# Mutating a nanobody against a DUF721 domain-containing protein

The target was a DUF721 domain-containing protein from Burkholderiales.

Target sequence: MGSPSPYAVPIDAALGSSEPLGRLAARLRESQARLDTVRPSLAPPLRELVRAGPLDDDGWALLVPHPAAAAKLRQQLPALVEALEAAGWPQRALRVRIVAGG

Starting nanobody, numbered sequentially rather than by an antibody scheme: QVQLQESGGGLVQAGGSLRLSCAASGRTDAINIMAWFRQTPGKEREFVAAIVILTGATLYADSVKGRLTISRGNAKNTVSLQMNVLKPDDTAVYYCAAVTVLKIGSDEYWGQGTQVTVSS

This is the structural model for those sequences.
Amino acid sequence: MGSPSPYAVPIDAALGSSEPLGRLAARLRESQARLDTVRPSLAPPLRELVRAGPLDDDGWALLVPHPAAAAKLRQQLPALVEALEAAGWPQRALRVRIVAGG
Amino acid sequence: QVQLQESGGGLVQAGGSLRLSCAASGRTDAINIMAWFRQTPGKEREFVAAIVILTGATLYADSVKGRLTISRGNAKNTVSLQMNVLKPDDTAVYYCAAVTVLKIGSDEYWGQGTQVTVSS
């Protein structure tokens, strides 16, 4: 009858034969969906720089390529929390990480 | 469109080591996860190891933990599988996979596989 809820992203059937890999893919899909939700709230220069990072029960990481972007993103975190709450995403602590290789 | 090319397979004695490599080409900036699977005749393809490309975070099957190590390679868009203390049970065709995560699913890309044979 029904589709999975909007808060539960289906694991891809081809990768679903490995439960741990399926869970990893689902967490990354949710991370990307959360980023897509907040991208309009980001200052325009950040929209292309911020990438979705690890998501777990303790937090959600947003990845940036250098310290200047990290500083700017940290200033916007309260607005991002509000956007996530307004869209109905479960609360996760937001973290900013600098990732040199991408 | 992602294409994957494995290398490094071969014959090795039990207790030995082997390093597999997988190079991705095409639309590689969309790849989120690269992984290794293996398959023996008559059995289903078995997950071995995965790595999240952006962060380097890794995931291993319990059966290989501590012996096999996945890492991002020296060359861009390359991952490696270092295989130590090999056992005859590790004999299989090893496949590289790449996963691009989408809003409502994911795309998977597979290499042709490389044979690893561990003799006793």

All structures and effects on binding were computed, and none was tested by experiment.

## Round 1: I33S and E108R

The I33S/E108R variant's predicted affinity fell far below that of the starting design. In the binder, I33 of CDR1 had rested against target helix residues L21, L24, A25 and L28. E108 of CDR3 had touched target A14 and hydrogen-bonded to the L15 backbone, close to the like charge of D12.

The variant could not be placed reliably on the target. Small, polar serine may have given up useful hydrophobic contact, but the two mutations could not be judged separately. Both were dropped.

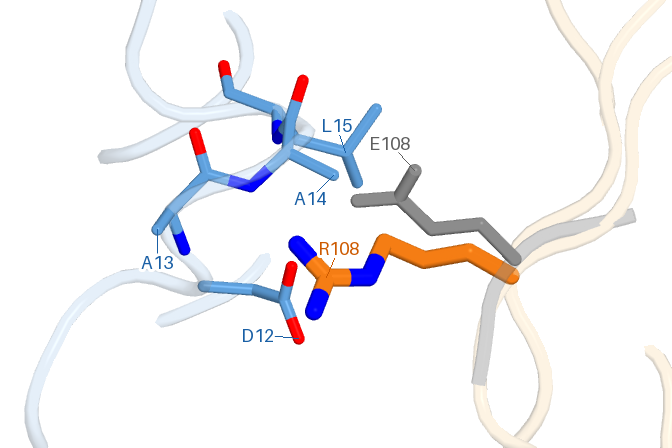
E108R, overlaid on the earlier design's pose near target D12, A14 and L15, with the old side chain gray, the new one orange and target residues blue. Here and below, any dashes link polar atoms that lie close in one sampled model; the text follows the consensus of the predictions, so the two can differ.

## Round 2: K103I and E108I

Predicted affinity stayed about level with K103I and E108I together. Binder position 103, in CDR3, only grazed target R29 and D36 as either residue. I108 traded the glutamate's contacts for packing against target V9 and L15 and a backbone hydrogen bond with V9. The pose shifted, bringing binder V99 and S106 to target I11. These new contacts yielded no clear net gain, and the starting design was kept.

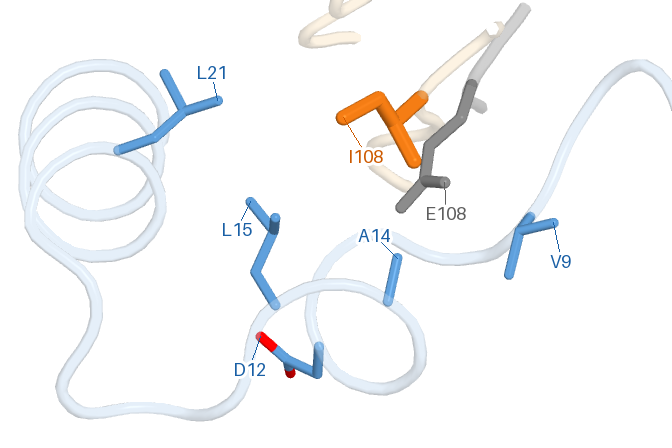
E108I beside target V9, D12, A14, L15 and L21.

## Round 3: E108Q

The E108Q variant lost a great deal of predicted affinity. Glutamine kept roughly the shape of glutamate while removing the charge near target D12, yet no dependable pose emerged. The contacts did not explain this, but neutralizing the position was evidently not enough. The mutation was discarded.

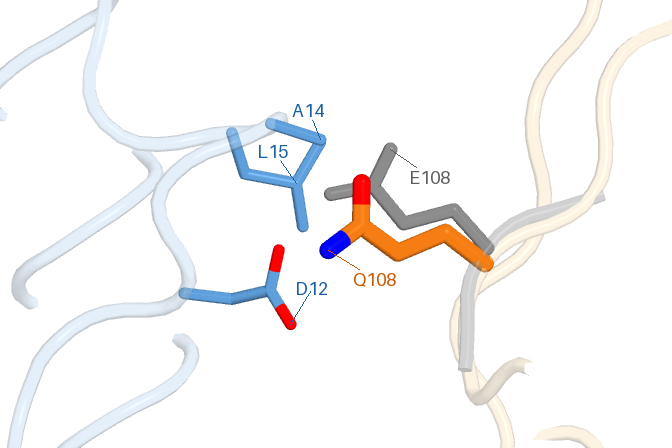
E108Q, overlaid on the earlier design's pose near target D12, A14 and L15.

## Round 4: A30G

For modeled binding, A30G was beneficial. This CDR1 position made no lasting contact with the target as alanine or glycine, so the contacts offered no explanation. Glycine's greater backbone freedom might have helped the loop settle. The variant became the best design so far.

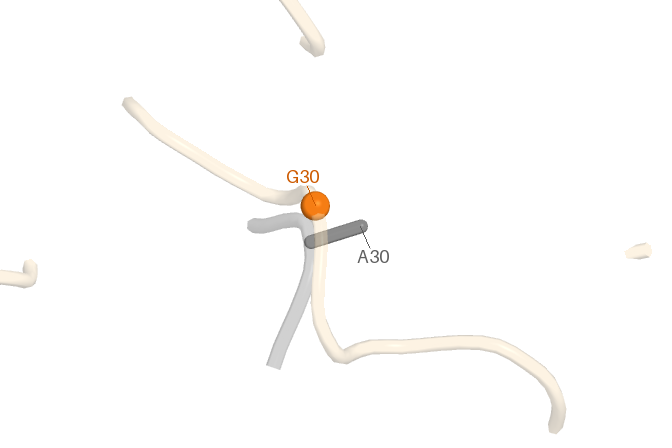
A30G, with no target residue near enough to be drawn.

## Round 5: L54Y

The L54Y variant's predicted affinity decreased sharply. Binder L54, in CDR2, had lain against target strand residues R51 and L63, whereas tyrosine kept only R51. Elsewhere, binder S106 lost a hydrogen bond to target R29, and binder E108 gained one to the target's D12 backbone. The long, polar-tipped ring probably fitted against L63 less well than leucine, which was retained.

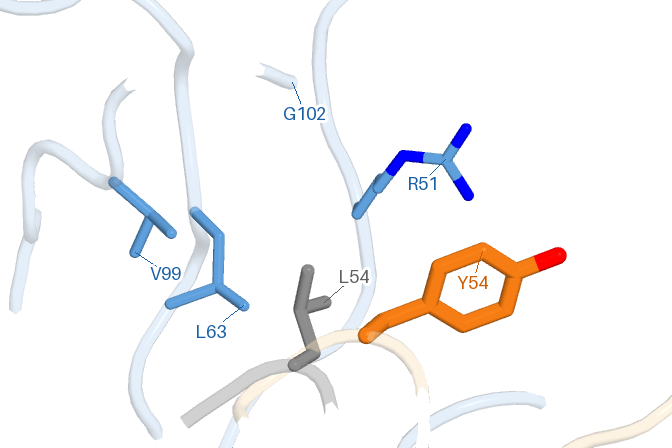
L54Y beside target R51, L63 and V99.

## Round 6: I104R and E108L

Predicted affinity went up with I104R and E108L together. Binder position 104, in CDR3, had no persistent target contact before or after. E108 had touched target A14 and hydrogen-bonded to its backbone. L108 instead packed against target I11 and L15 and formed a backbone hydrogen bond with V9.

Binder F37 also reached target L15, and binder V99 reached L21, although a few contacts were lost, including binder G105's hydrogen bond to target R29. Leucine plausibly suited this hydrophobic patch, but the gain could not be assigned to either mutation alone. Both entered the best design so far.

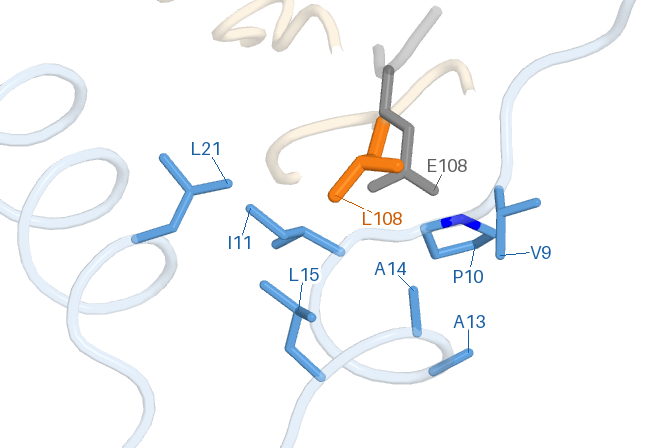
E108L beside target V9, I11, A14, L15 and L21.

## Round 7: I33V

The I33V variant roughly kept its predicted affinity. Valine, one carbon smaller, still met target L21 and L24 but no longer reached A25 or L28. The remaining hydrophobic contact apparently sufficed. With no clear gain, I33 stayed.

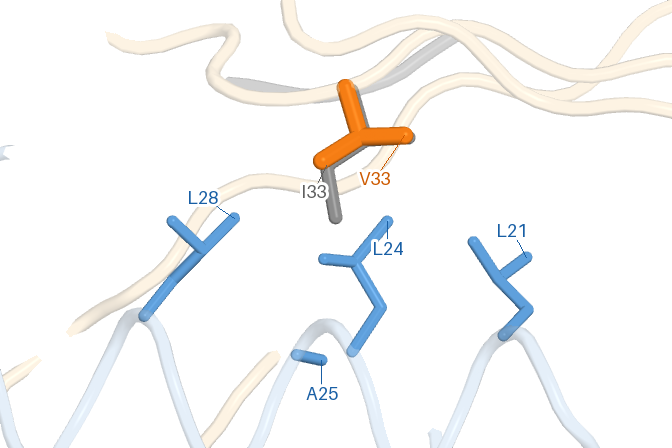
I33V facing target L21, L24, A25 and L28.

## Round 8: L108D

For modeled binding, L108D was strongly detrimental. Aspartate still touched target I11, but it lost leucine's contact with L15 and the backbone hydrogen bond with V9, and it placed a negative charge near target D12. The pose shifted, and binder V99 came away from target I11 and L21. Charge repulsion and poorer hydrophobic packing probably both contributed. L108 was kept.

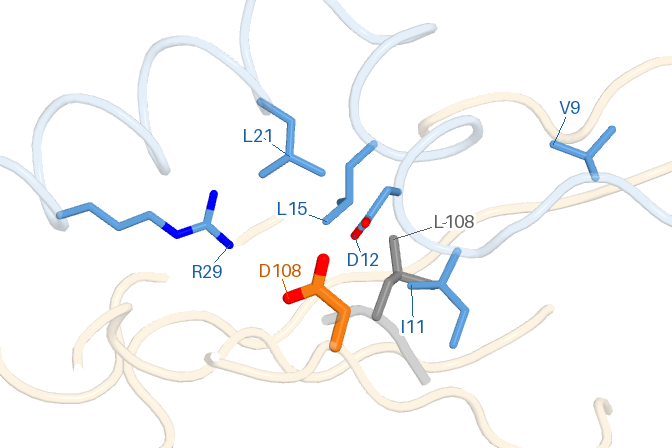
L108D beside target V9, I11, D12 and L15.

## Round 9: T55F

The T55F variant's predicted affinity increased. In the best design so far, T55 of CDR2 only brushed target L63 and R97. Phenylalanine settled against L28 on the target helix and G53, P54 and L63 on the strands, and a hydrogen bond involving backbone formed with R97. Binder G105 and S106 also regained hydrogen bonds to target R29.

The broad ring seemed to fill a space between helix and strands that threonine had left open. T55F was carried forward.

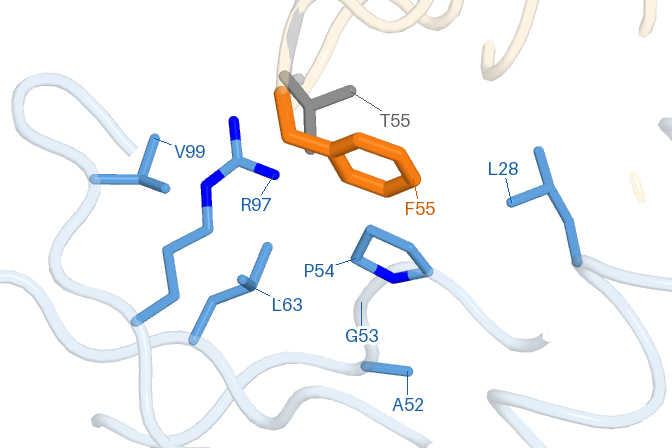
T55F among target L28, G53, P54, L63 and R97.

## Round 10: D29S

Predicted affinity was essentially flat with D29S. Neither residue at this CDR1 position held a contact with the target, so the charge there appeared to matter little. Binder L108 lost its contact with target L15 without evident cost. The mutation was not adopted.

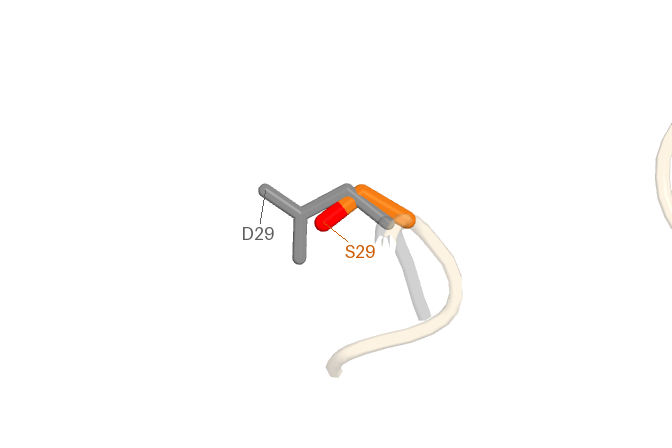
D29S, with no target residue within drawing range.

## Round 11: Y109I

The Y109I variant held about the same predicted affinity. At the end of CDR3, isoleucine lay against target loop residues Y7 and A8, just as tyrosine had. That contact seemed to need neither a ring nor a hydroxyl. Y109 remained.

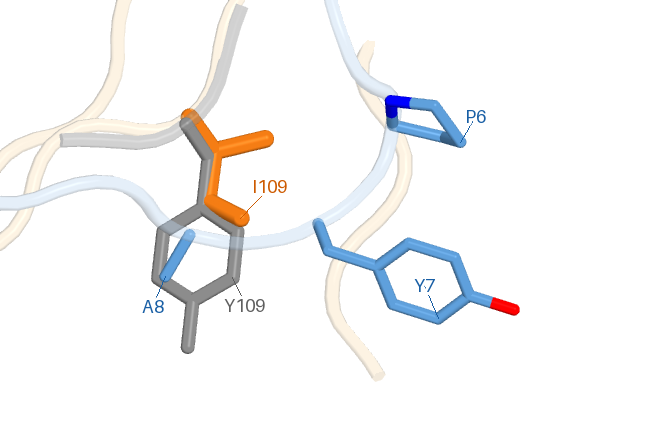
Y109I beside target P6, Y7 and A8.

## Round 12: F55T and L108I

For modeled binding, F55T with L108I was detrimental. Restoring threonine at binder position 55 left only a glancing contact with target L63 in place of the ring's packing and the bond to R97. I108 kept leucine's contacts with target V9 and I11 but missed L15, and binder G105 lost its bond to target R29.

The decline was consistent with undoing round 9, although the share due to L108I was unknown. Neither mutation was kept.

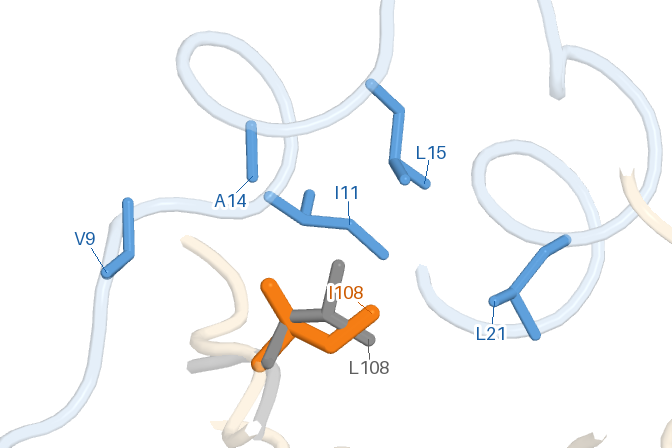
L108I beside target V9, I11, L15 and L21.

## Round 13: L108F and Y109W

The L108F/Y109W variant's predicted affinity was roughly maintained. Binder F108 still packed against target I11 and L15 and extended to L21, but lost leucine's packing and backbone bond with V9. Binder W109 gave up tyrosine's contacts with target Y7 and A8. Gains and losses may have offset one another, and the best design so far was unchanged.

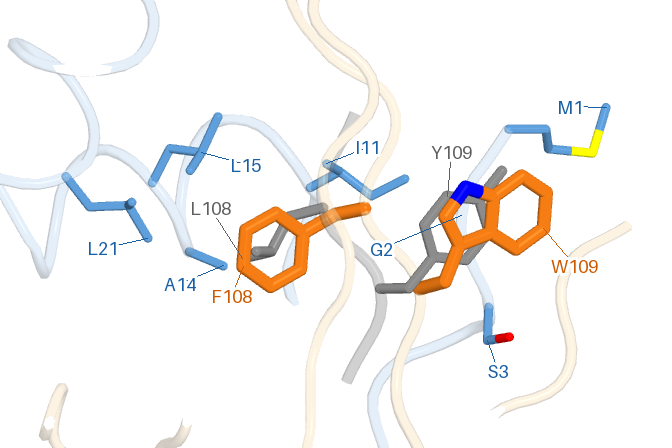
L108F and Y109W, shown with target residues including I11, A14, L15 and L21.

## Round 14: F55R

Predicted affinity dropped steeply with F55R. Arginine still touched target P54 and L63, but lost L28, G53 and the hydrogen bond with R97, whose positive charge it now approached. Binder G105 and S106 both lost their bonds to target R29. A flexible cation seemed poorly suited to a hydrophobic site bordered by arginine, and F55 stayed.

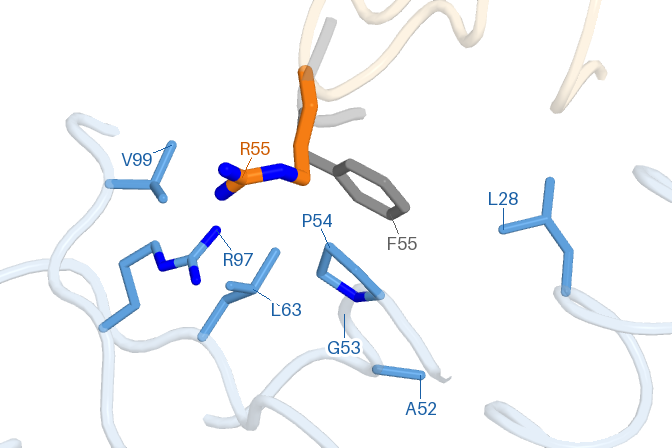
F55R among target L28, G53, P54, L63 and R97.

## Round 15: F55M

The F55M variant lost much of its predicted affinity. Methionine preserved contact with target G53, P54 and L63, but not with L28 or R97. Binder N32 replaced V52 against target L28, and binder G105 lost its bond to target R29. Since methionine is uncharged and nonpolar, the result suggested that phenylalanine's broad, rigid shape mattered as well as its hydrophobicity. F55 was again retained.

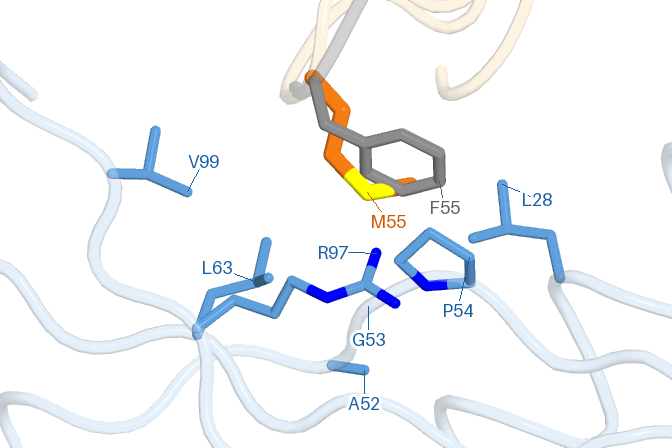
F55M among target L28, G53, P54, L63 and R97.

## Round 16: L54K

For modeled binding, L54K was highly detrimental. Lysine lost leucine's packing against target R51 and L63 and brought a positive charge close to R51. Repulsion probably added to the loss of L63 contact, which tyrosine had also suffered. The mutation was rejected.

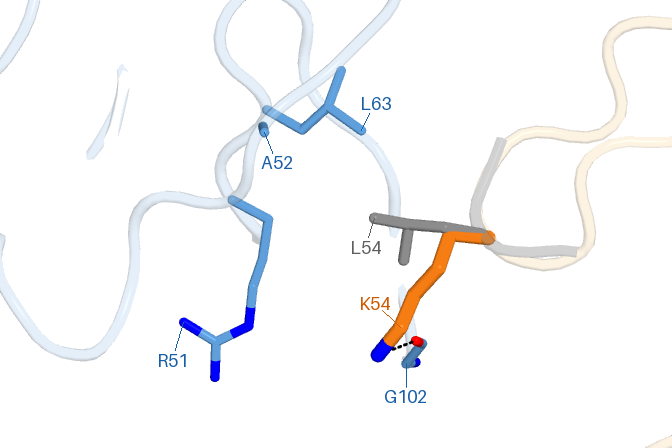
L54K beside target R51, A52 and L63.

## The final design and what the target favored

The best design overall came from round 9 and carried A30G, T55F, I104R and E108L. It had a confidently modeled interface and far better predicted binding than the start.

Final sequence: QVQLQESGGGLVQAGGSLRLSCAASGRTDGINIMAWFRQTPGKEREFVAAIVILFGATLYADSVKGRLTISRGNAKNTVSLQMNVLKPDDTAVYYCAAVTVLKRGSDLYWGQGTQVTVSS

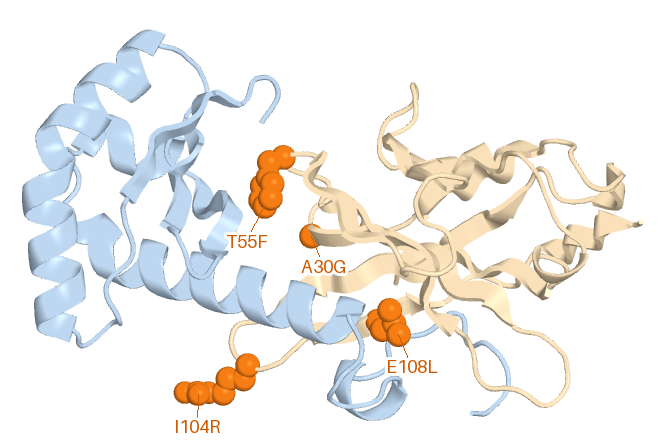
The whole final complex, with the target pale blue, the binder pale orange and side chains that differ from the start as orange spheres.

The predictions favored hydrophobic side chains matched in shape to each patch. At the target's strands, this meant leucine at binder position 54, against target R51 and L63, and phenylalanine at 55, bridging to target helix residue L28. Binder I33, F37, F47, V52, L59 and V101 covered the helical face from target P20 to R29, with valine tolerated at 33. Binder G105 and S106 added hydrogen bonds to target R29.

Near target V9, I11 and L15, the predictions favored leucine at binder position 108, with isoleucine and phenylalanine tolerated in certain double mutants. Position 109 accepted tyrosine or isoleucine, and glycine was preferred at 30 for reasons the contacts did not reveal.

The predictions argued against positive charge at binder positions 54 and 55, near target R51 and R97, and against aspartate at 108, near target D12. Avoiding like charges was not sufficient, however, since tyrosine at 54, methionine at 55 and glutamine at 108 were also strongly disfavored.